The target is ribosomal-protein-alanine N-acetyltransferase from Bacteroidota.

Target sequence: MNHIIVETERLWLKSITPAIINELFQTQTKDAIKAYLGLDDLGYDHYKDIYEKGVETHRLSIFVFLLVDKETDLPIGECGFHTWNATHRRAEVFYNMRNEAFKQKGLMREALKEVLAYGFTELNLHRVQALIAAENQPSLKLLQRYGFSFEGTMREDYLVEGKNEDSECYSLLKWEWENSKK

Starting nanobody, numbered sequentially along the chain: EVQLVESGGGLVQPGGSLRLSCAASGRTFYIYRMAWYRQAPGKGRELVAGIRRGGITTYADSVKGRFTISRDNAKNTLYLQMNSLRPEDTAVYYCAALVLIPIPGRGRIYIALDYWGQGTLVTVSS

The predicted pose of the binder on its target:
Amino acid sequence: MNHIIVETERLWLKSITPAIINELFQTQTKDAIKAYLGLDDLGYDHYKDIYEKGVETHRLSIFVFLLVDKETDLPIGECGFHTWNATHRRAEVFYNMRNEAFKQKGLMREALKEVLAYGFTELNLHRVQALIAAENQPSLKLLQRYGFSFEGTMREDYLVEGKNEDSECYSLLKWEWENSKK
Amino acid sequence: EVQLVESGGGLVQPGGSLRLSCAASGRTFYIYRMAWYRQAPGKGRELVAGIRRGGITTYADSVKGRFTISRDNAKNTLYLQMNSLRPEDTAVYYCAALVLIPIPGRGRIYIALDYWGQGTLVTVSS
Repeated sequence: MNHIIVETERLWLKSITPAIINELFQTQTKDAIKAYLGLDDLGYDHYKDIYEKGVETHRLSIFVFLLVDKETDLPIGECGFHTWNATHRRAEVFYNMRNEAFKQKGLMREALKEVLAYGFTELNLHRVQALIAAENQPSLKLLQRYGFSFEGTMREDYLVEGKNEDSECYSLLKWEWENSKK
Repeated sequence: EVQLVESGGGLVQPGGSLRLSCAASGRTFYIYRMAWYRQAPGKGRELVAGIRRGGITTYADSVKGRFTISRDNAKNTLYLQMNSLRPEDTAVYYCAALVLIPIPGRGRIYIALDYWGQGTLVTVSS
């Protein structure tokens, strides 16, 4: 399988594209896919659902960077884009640190720096959006660090454990990202 | 363009030792890392040990202290010395090479090419 790798200080950011997802699910066992992507059963079910619904529809394309720790060679999380609108050059960023031993060490901050750079330069995005829970302080600090602007509350945006929950909408524009690099 | 051929597998008793070899041929510049993976019946493929350019090694917790990865650059050969073998080490062992091709003008962005051997069976049983 061919993919792009972006190097950071402590990580390899290994691209996981629709083609790679298709090949994994067409050729590998569940256990192999879980090991490759660093997933528990819930994460596996999520990727299986993406695969079964078609990863390259007009609305469902994703681009994932798998965070691989350089010292252990283990997949420890993910950071990428989904909810593409190619016409308007926008996508939503998502991230998840799956390995508790690697949390709170600045690794997602290190990865997001390069993922945003890749999105704005190599993927030609204009706008990157993030939706977070209001109480998610680690994510808020991460978004503020990279200059995301608060746009408002999306009222009752998600159904979580039987409750309709708000999302806080943040965004970053390409020219804002470029200006912060000065 | 890189061909990997494993050898040295076989049947061994618990507590025994084997040395696996992987001969790399073809165009071998820009190999960043070579590694041994294994796949037990009905299980996913897992990293056993890796050795990067510069000699830095990594090991799965299950094999630390028992297995040693090494590389002979003159012979273009990767080795895995497996000591104190256990029945749970039974698997097909694969040699892998990660080749990173830099994209000109793009600094830390690479095209990654994974190459795999055909595998060699290691069976640990009495």

All structures and binding effects here are computed predictions, not measurements.

## Variant 1: A hydroxyl in CDR1

What happens when p.Phe29Tyr adds a hydroxyl to a ring in the binder's CDR1?

Result: The variant ranks better than the start and becomes the current lead. Neither ring keeps a steady hold on the target. Binder Arg108 gains a hydrogen bond to the backbone of target Glu7, so the benefit may be indirect.

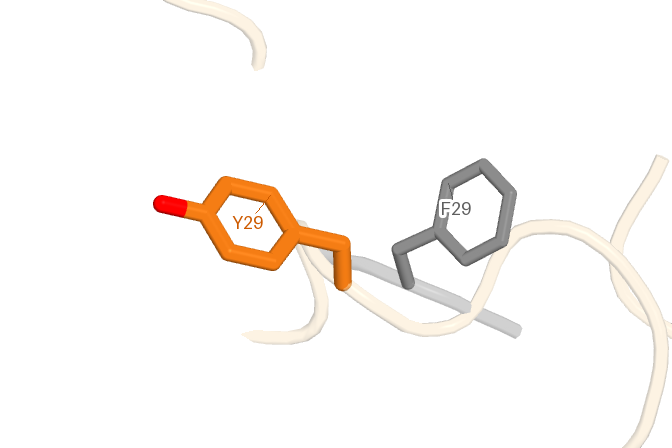
The edit p.Phe29Tyr, old side chain gray and new orange, with no target residue (otherwise blue) near enough to draw. Each close-up shows one of several predicted models, with close polar atoms joined by dashes; the text follows the consensus of the predictions, so the two can differ.

## Variant 2: Positions 32 and 112

How does p.Tyr32Leu in CDR1 fare alongside p.Ala112Glu in CDR3?

Result: The pair comes out ahead in the prediction and is kept. Leu32 rests against target Trp12, as tyrosine does. Glu112 preserves alanine's backbone hydrogen bond with target His3 and its packing against His3 and Ile5, and adds a salt bridge to target Lys14. The binder also shifts, and its Arg52 gains a hydrogen bond to the backbone of target Thr72. The new charge pair plausibly helps, but neither edit is tested alone.

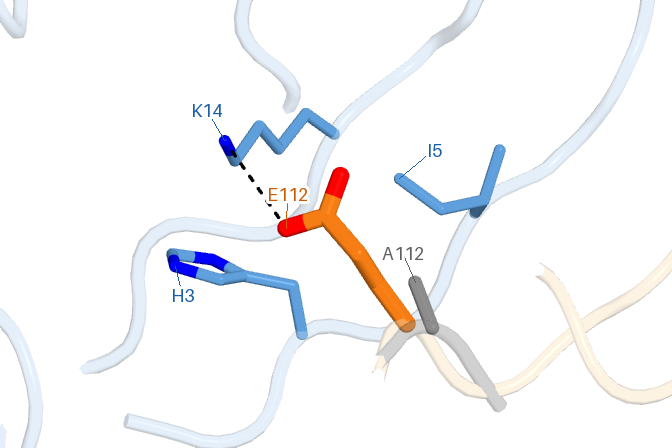
The edit p.Ala112Glu beside target His3, Ile5 and Lys14.

## Variant 3: Histidine in CDR2

What does a shorter, mostly uncharged side chain do in p.Arg52His?

Result: The edit is predicted to be neutral, and the current lead stands. Histidine still lies against target Asp73 but loses the hydrogen bond to the backbone of target Thr72, which suggests that this bond contributes little.

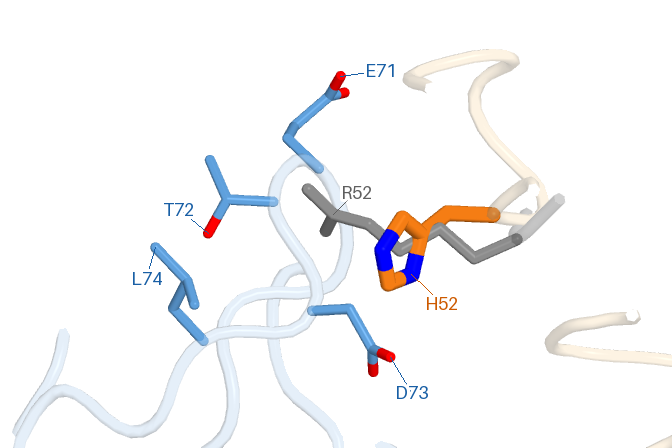
The edit p.Arg52His near target Glu71, Thr72, Asp73 and Leu74.

## Variant 4: Two isoleucines

Where do p.Thr28Ile in CDR1 and p.Leu113Ile in CDR3 leave the design?

Result: The calculation favors the variant, and both edits carry forward. Position 28 still has no lasting partner, and 113 still only grazes target Asn2. Elsewhere, binder Tyr29 now packs and hydrogen-bonds with target Glu7, while binder Arg108 loses its salt bridge to Glu7 but escapes the like charge of target Lys70. This rearrangement may account for the gain.

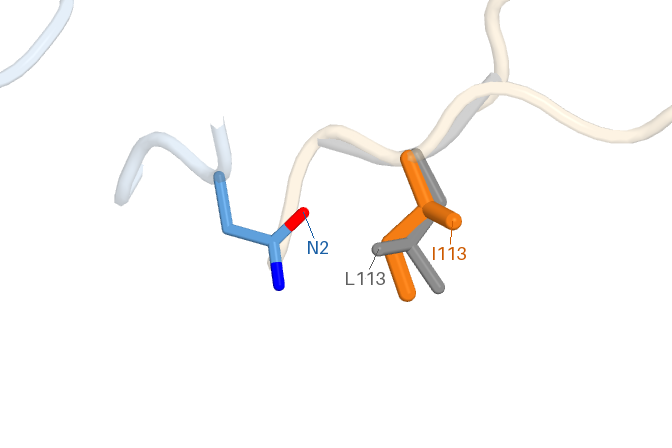
The edit p.Leu113Ile next to target Asn2.

## Variant 5: Along the CDR3 loop

What follows from combining p.Gly105Asp, p.Gly107Pro and p.Asp114Leu?

Result: This variant outperforms the current lead in silico and replaces it. None of these positions steadily touches the target before or after, so contacts offer no explanation. Replacing flexible glycines, especially with proline, might stiffen the loop in a useful shape.

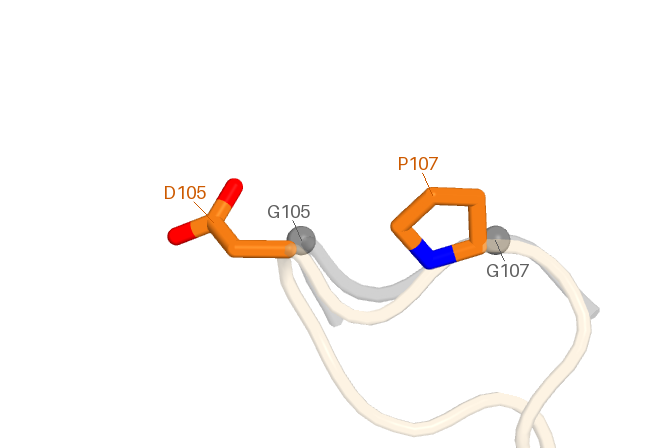
The edits p.Gly105Asp and p.Gly107Pro, with no target residue close enough to show.

## Variant 6: Threonine at 112

How does the calculation respond to p.Glu112Thr alone?

Result: The variant ranks far worse and is dropped. Threonine keeps the backbone pairing with target His3 and adds another hydrogen bond there, but loses the packing against His3 and the salt bridge to target Lys14. Binder Tyr29 also lets go of target Glu7. A short, uncharged side chain cannot pair with lysine as glutamate does, and these losses probably act together.

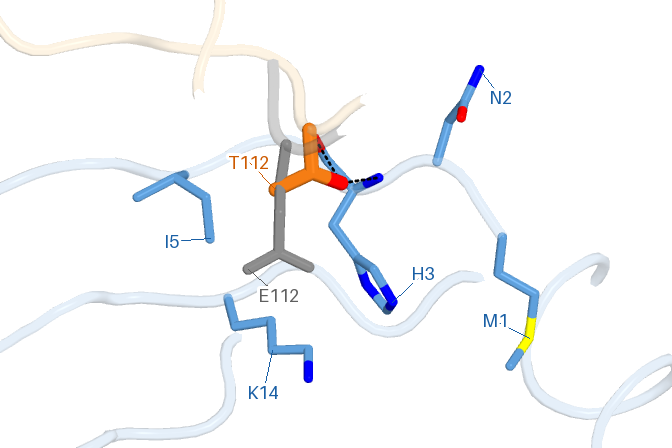
The edit p.Glu112Thr among target Met1, Asn2, His3, Ile5 and Lys14.

## Variant 7: Arginines and aliphatic residues

What do p.Arg33Glu in CDR1 and p.Leu100Asn, p.Arg108Thr and p.Ile109Pro in CDR3 do together?

Result: They are strongly disfavored by the calculation and discarded. In the current lead, Arg33 forms a salt bridge with target Asp73, Leu100 covers target Ile5 and Trp12, Arg108 bonds to the backbone of target Glu7, and Ile109 leans on target Tyr118 and Glu122. The variant cannot be placed reliably, so its contacts are unknown. Charge reversal, lost hydrophobic surface and a proline beside the paired backbone are all possible causes.

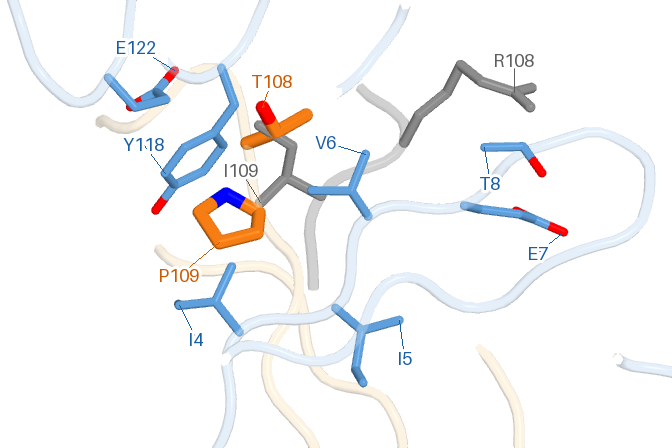
The edits p.Arg108Thr and p.Ile109Pro laid onto the earlier design's pose, with target Ile4 through Thr8, Tyr118 and Glu122.

## Variant 8: Serine and alanine

What if p.Tyr29Ser and p.Glu112Ala shorten two binder side chains?

Result: The variant comes out behind in the prediction, and neither edit stays. Ser29 loses tyrosine's hydrogen bond to target Glu7 and its packing against Glu7 and Trp12. Ala112 retains the backbone bond to target His3 and contact with Ile5, but has no charge to offer target Lys14. Either loss could matter.

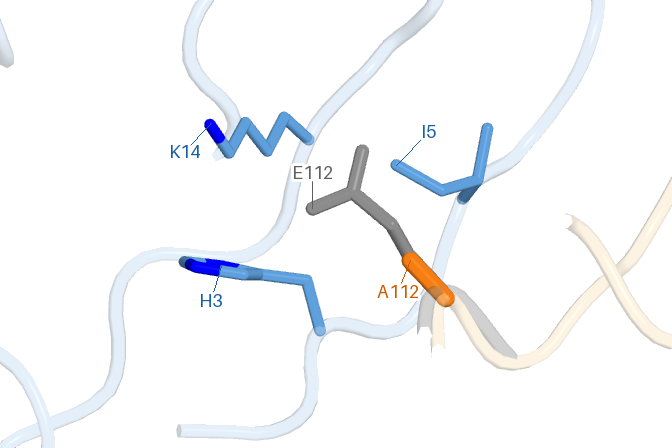
The edit p.Glu112Ala with target His3, Ile5 and Lys14.

## Variant 9: Three hydroxyls

How do p.Arg33Tyr, p.Glu112Ser and p.Ile113Thr compare with the current lead?

Result: The combination underperforms in silico and is set aside. Tyr33 gives up the salt bridge to target Asp73, and Ser112 the one to target Lys14, although serine adds a hydrogen bond to the backbone of target His3. Thr113, like isoleucine, only brushes target Asn2. Lost charge pairing is a reasonable suspect, but the edits cannot be separated.

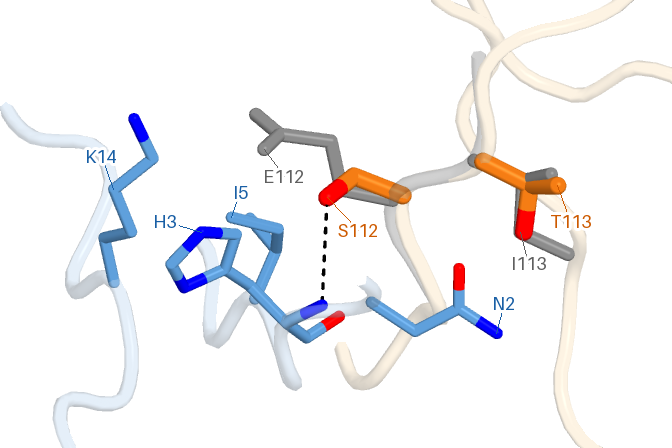
The edits p.Glu112Ser and p.Ile113Thr near target Asn2, His3, Ile5 and Lys14.

## Variant 10: A charge at 111

What comes of swapping a hydrophobic CDR3 residue for an acid with p.Ile111Glu?

Result: The variant ranks about level with the current lead, which keeps Ile111. Isoleucine only skims target Asn2, His3 and Ile4, and glutamate skims the latter two. A side chain so lightly engaged probably has little to lose.

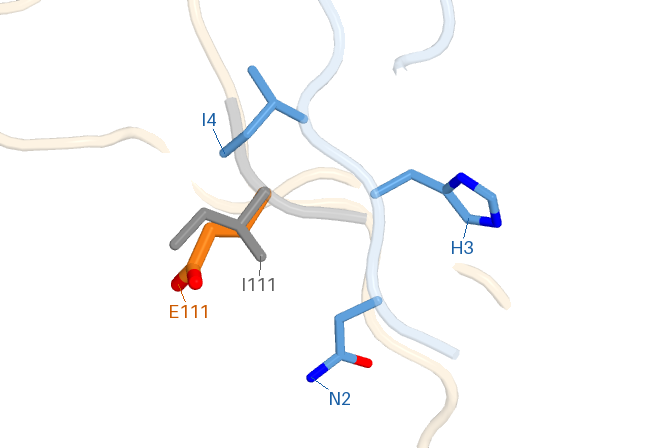
The edit p.Ile111Glu alongside target Asn2, His3 and Ile4.

## Variant 11: Four CDR3 positions

Where does a variant with p.Leu100Met, p.Arg108His, p.Glu112Leu and p.Ile113Ser land?

Result: It is predicted to be neutral and is not adopted. Met100 covers target Ile5 and Trp12, as leucine does. Leu112 stays against target Ile5 without the Lys14 salt bridge, while binder Leu32 and Ile109 lose their packing with target Trp12 and Glu122, respectively. In exchange, His108 hydrogen-bonds to target Glu114 and Ser113 to target Asn2. These bonds, or leucine's hydrophobic bulk, may offset the losses, so the salt bridge appears replaceable in some settings.

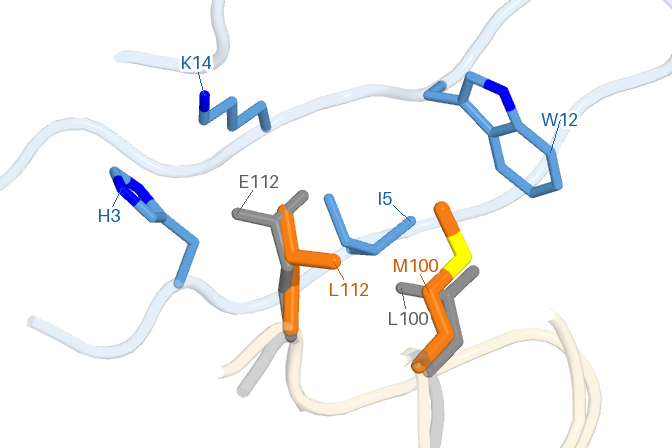
The edits p.Glu112Leu and p.Leu100Met with target His3, Ile5, Trp12 and Lys14.

## Variant 12: Across CDR1 and CDR2

What is the effect of p.Tyr30Ile, p.Arg33Trp, p.Arg53His and p.Thr58Val?

Result: The set is predicted to be beneficial, and all four edits enter the current lead. Ile30 makes only glancing contact with target Trp12, where tyrosine packs against it, and Trp33 loses the salt bridge to target Asp73. Positions 53 and 58 have no steady partner either way. The contacts do not explain the gain, but they suggest that the Arg33 salt bridge is dispensable.

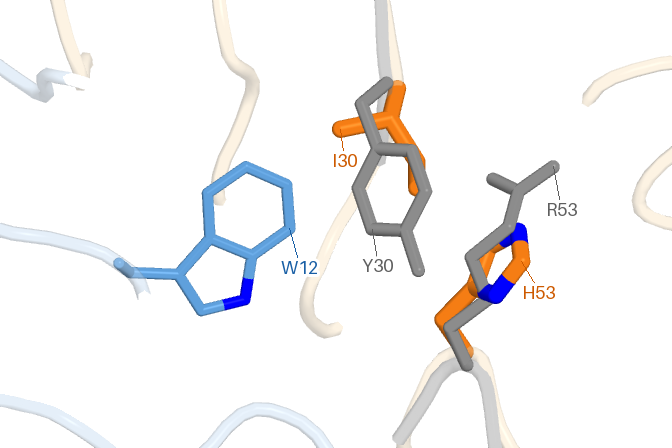
The edits p.Tyr30Ile and p.Arg53His, shown with target Trp12.

## Variant 13: Positions 110 and 111

How does CDR3 take the smaller, polar residues of p.Tyr110Thr and p.Ile111Ser?

Result: The variant falls far behind in the prediction and is rejected. Thr110 keeps the backbone hydrogen bond with target Ile5, and Ser111 still lightly touches target His3 and Ile4, so the contacts leave the drop unexplained. Because position 111 tolerates glutamate, suspicion leans toward the loss of Tyr110, whose ring might support the loop.

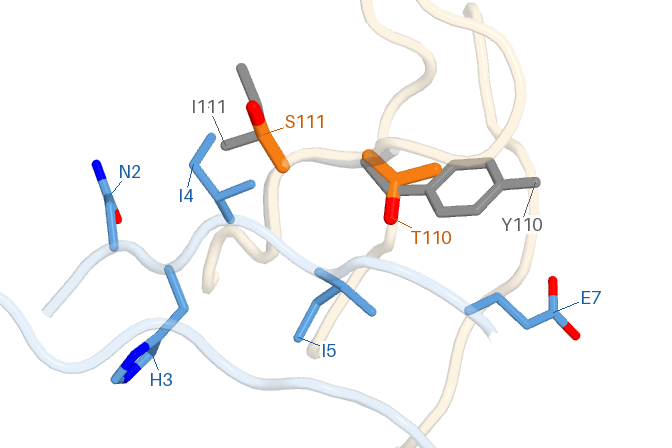
The edits p.Tyr110Thr and p.Ile111Ser beside target Asn2 through Ile5 and Glu7.

## Variant 14: Edits in every CDR

What do p.Ile30Leu, p.Arg52Lys, p.Arg108Gly and p.Glu112Arg add up to?

Result: The calculation heavily disfavors them, and none is kept. Leu30 settles against target Trp12, Lys52 retains a salt bridge to target Asp73, and Gly108 keeps the backbone bond with target Glu7. Arg112, however, presses a positive charge against target Lys14, where glutamate offers a negative one. Repulsion is a likely contributor, perhaps with added flexibility from glycine.

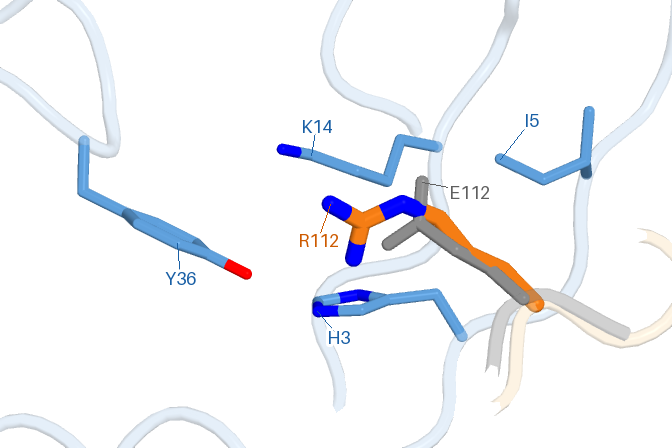
The edit p.Glu112Arg among target His3, Ile5, Lys14 and Tyr36.

## Variant 15: Aspartate at 109

How does the single CDR3 edit p.Ile109Asp fare?

Result: It is predicted to be strongly deleterious, and the current lead stays. Isoleucine lies against Tyr118 and Glu122 on a target helix. Aspartate loses that packing and brings its negative charge close to Glu122. Both changes probably hurt, and a new hydrogen bond from binder Arg106 to target Tyr118 does not compensate.

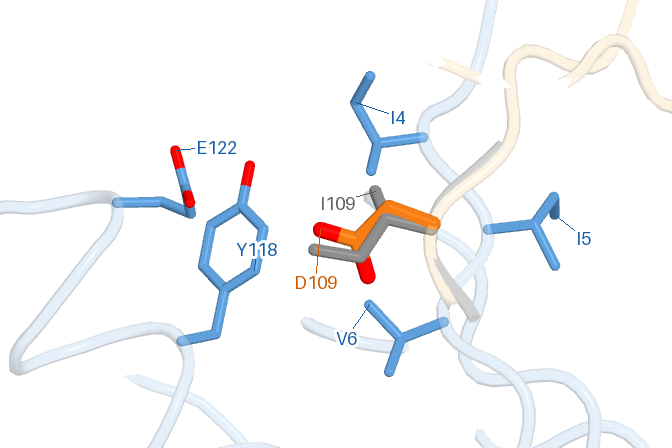
The edit p.Ile109Asp near target Ile4, Ile5, Val6, Tyr118 and Glu122.

## What this target wants

The best design overall is variant 12, which accumulates the edits of variants 1, 2, 4, 5 and 12 and ranks far better than the start, with a confidently predicted interface.

Its sequence: EVQLVESGGGLVQPGGSLRLSCAASGRIYIILWMAWYRQAPGKGRELVAGIRHGGITVYADSVKGRFTISRDNAKNTLYLQMNSLRPEDTAVYYCAALVLIPIPDRPRIYIEILYWGQGTLVTVSS

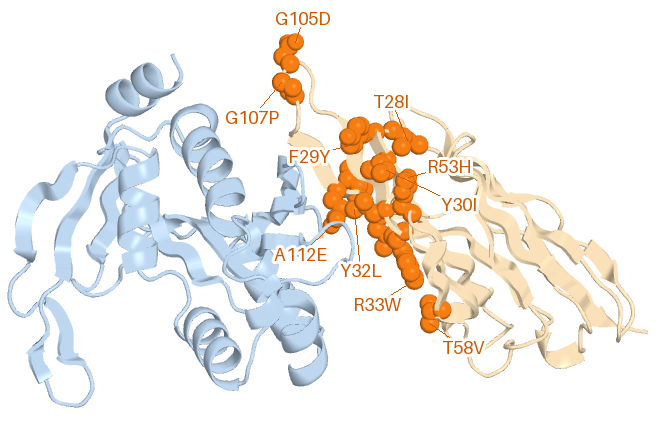
The whole final complex, target pale blue and binder pale orange, with side chains that differ from the start as orange spheres.

The predictions favor a CDR3 that runs along the target's N-terminal strand, with the backbones of binder residues 108, 110 and 112 bonded to target Glu7, Ile5 and His3. Those bonds also survive in poorly ranked variants, so side chains matter too. Single edits give the clearest support to hydrophobic Ile109 against target Tyr118 and Glu122, and to a long acidic residue, Glu112, reaching target Lys14.

Around this core, the favored design places hydrophobic Leu32 and Leu100 on target Trp12, the ring and hydroxyl of Tyr29 on target Glu7, and positive Arg106 by target Glu122. Binder Arg52 meets target Thr72 and Asp73, although histidine ranks about as well there.

The predictions argue against an acid at 109 and threonine at 112. Less directly, from combined edits, they discourage small or positive residues at 112, proline at 109, and shrinking 110 and 111 together. They also reward some edits with no direct target contact, so loop positions outside the interface deserve attention.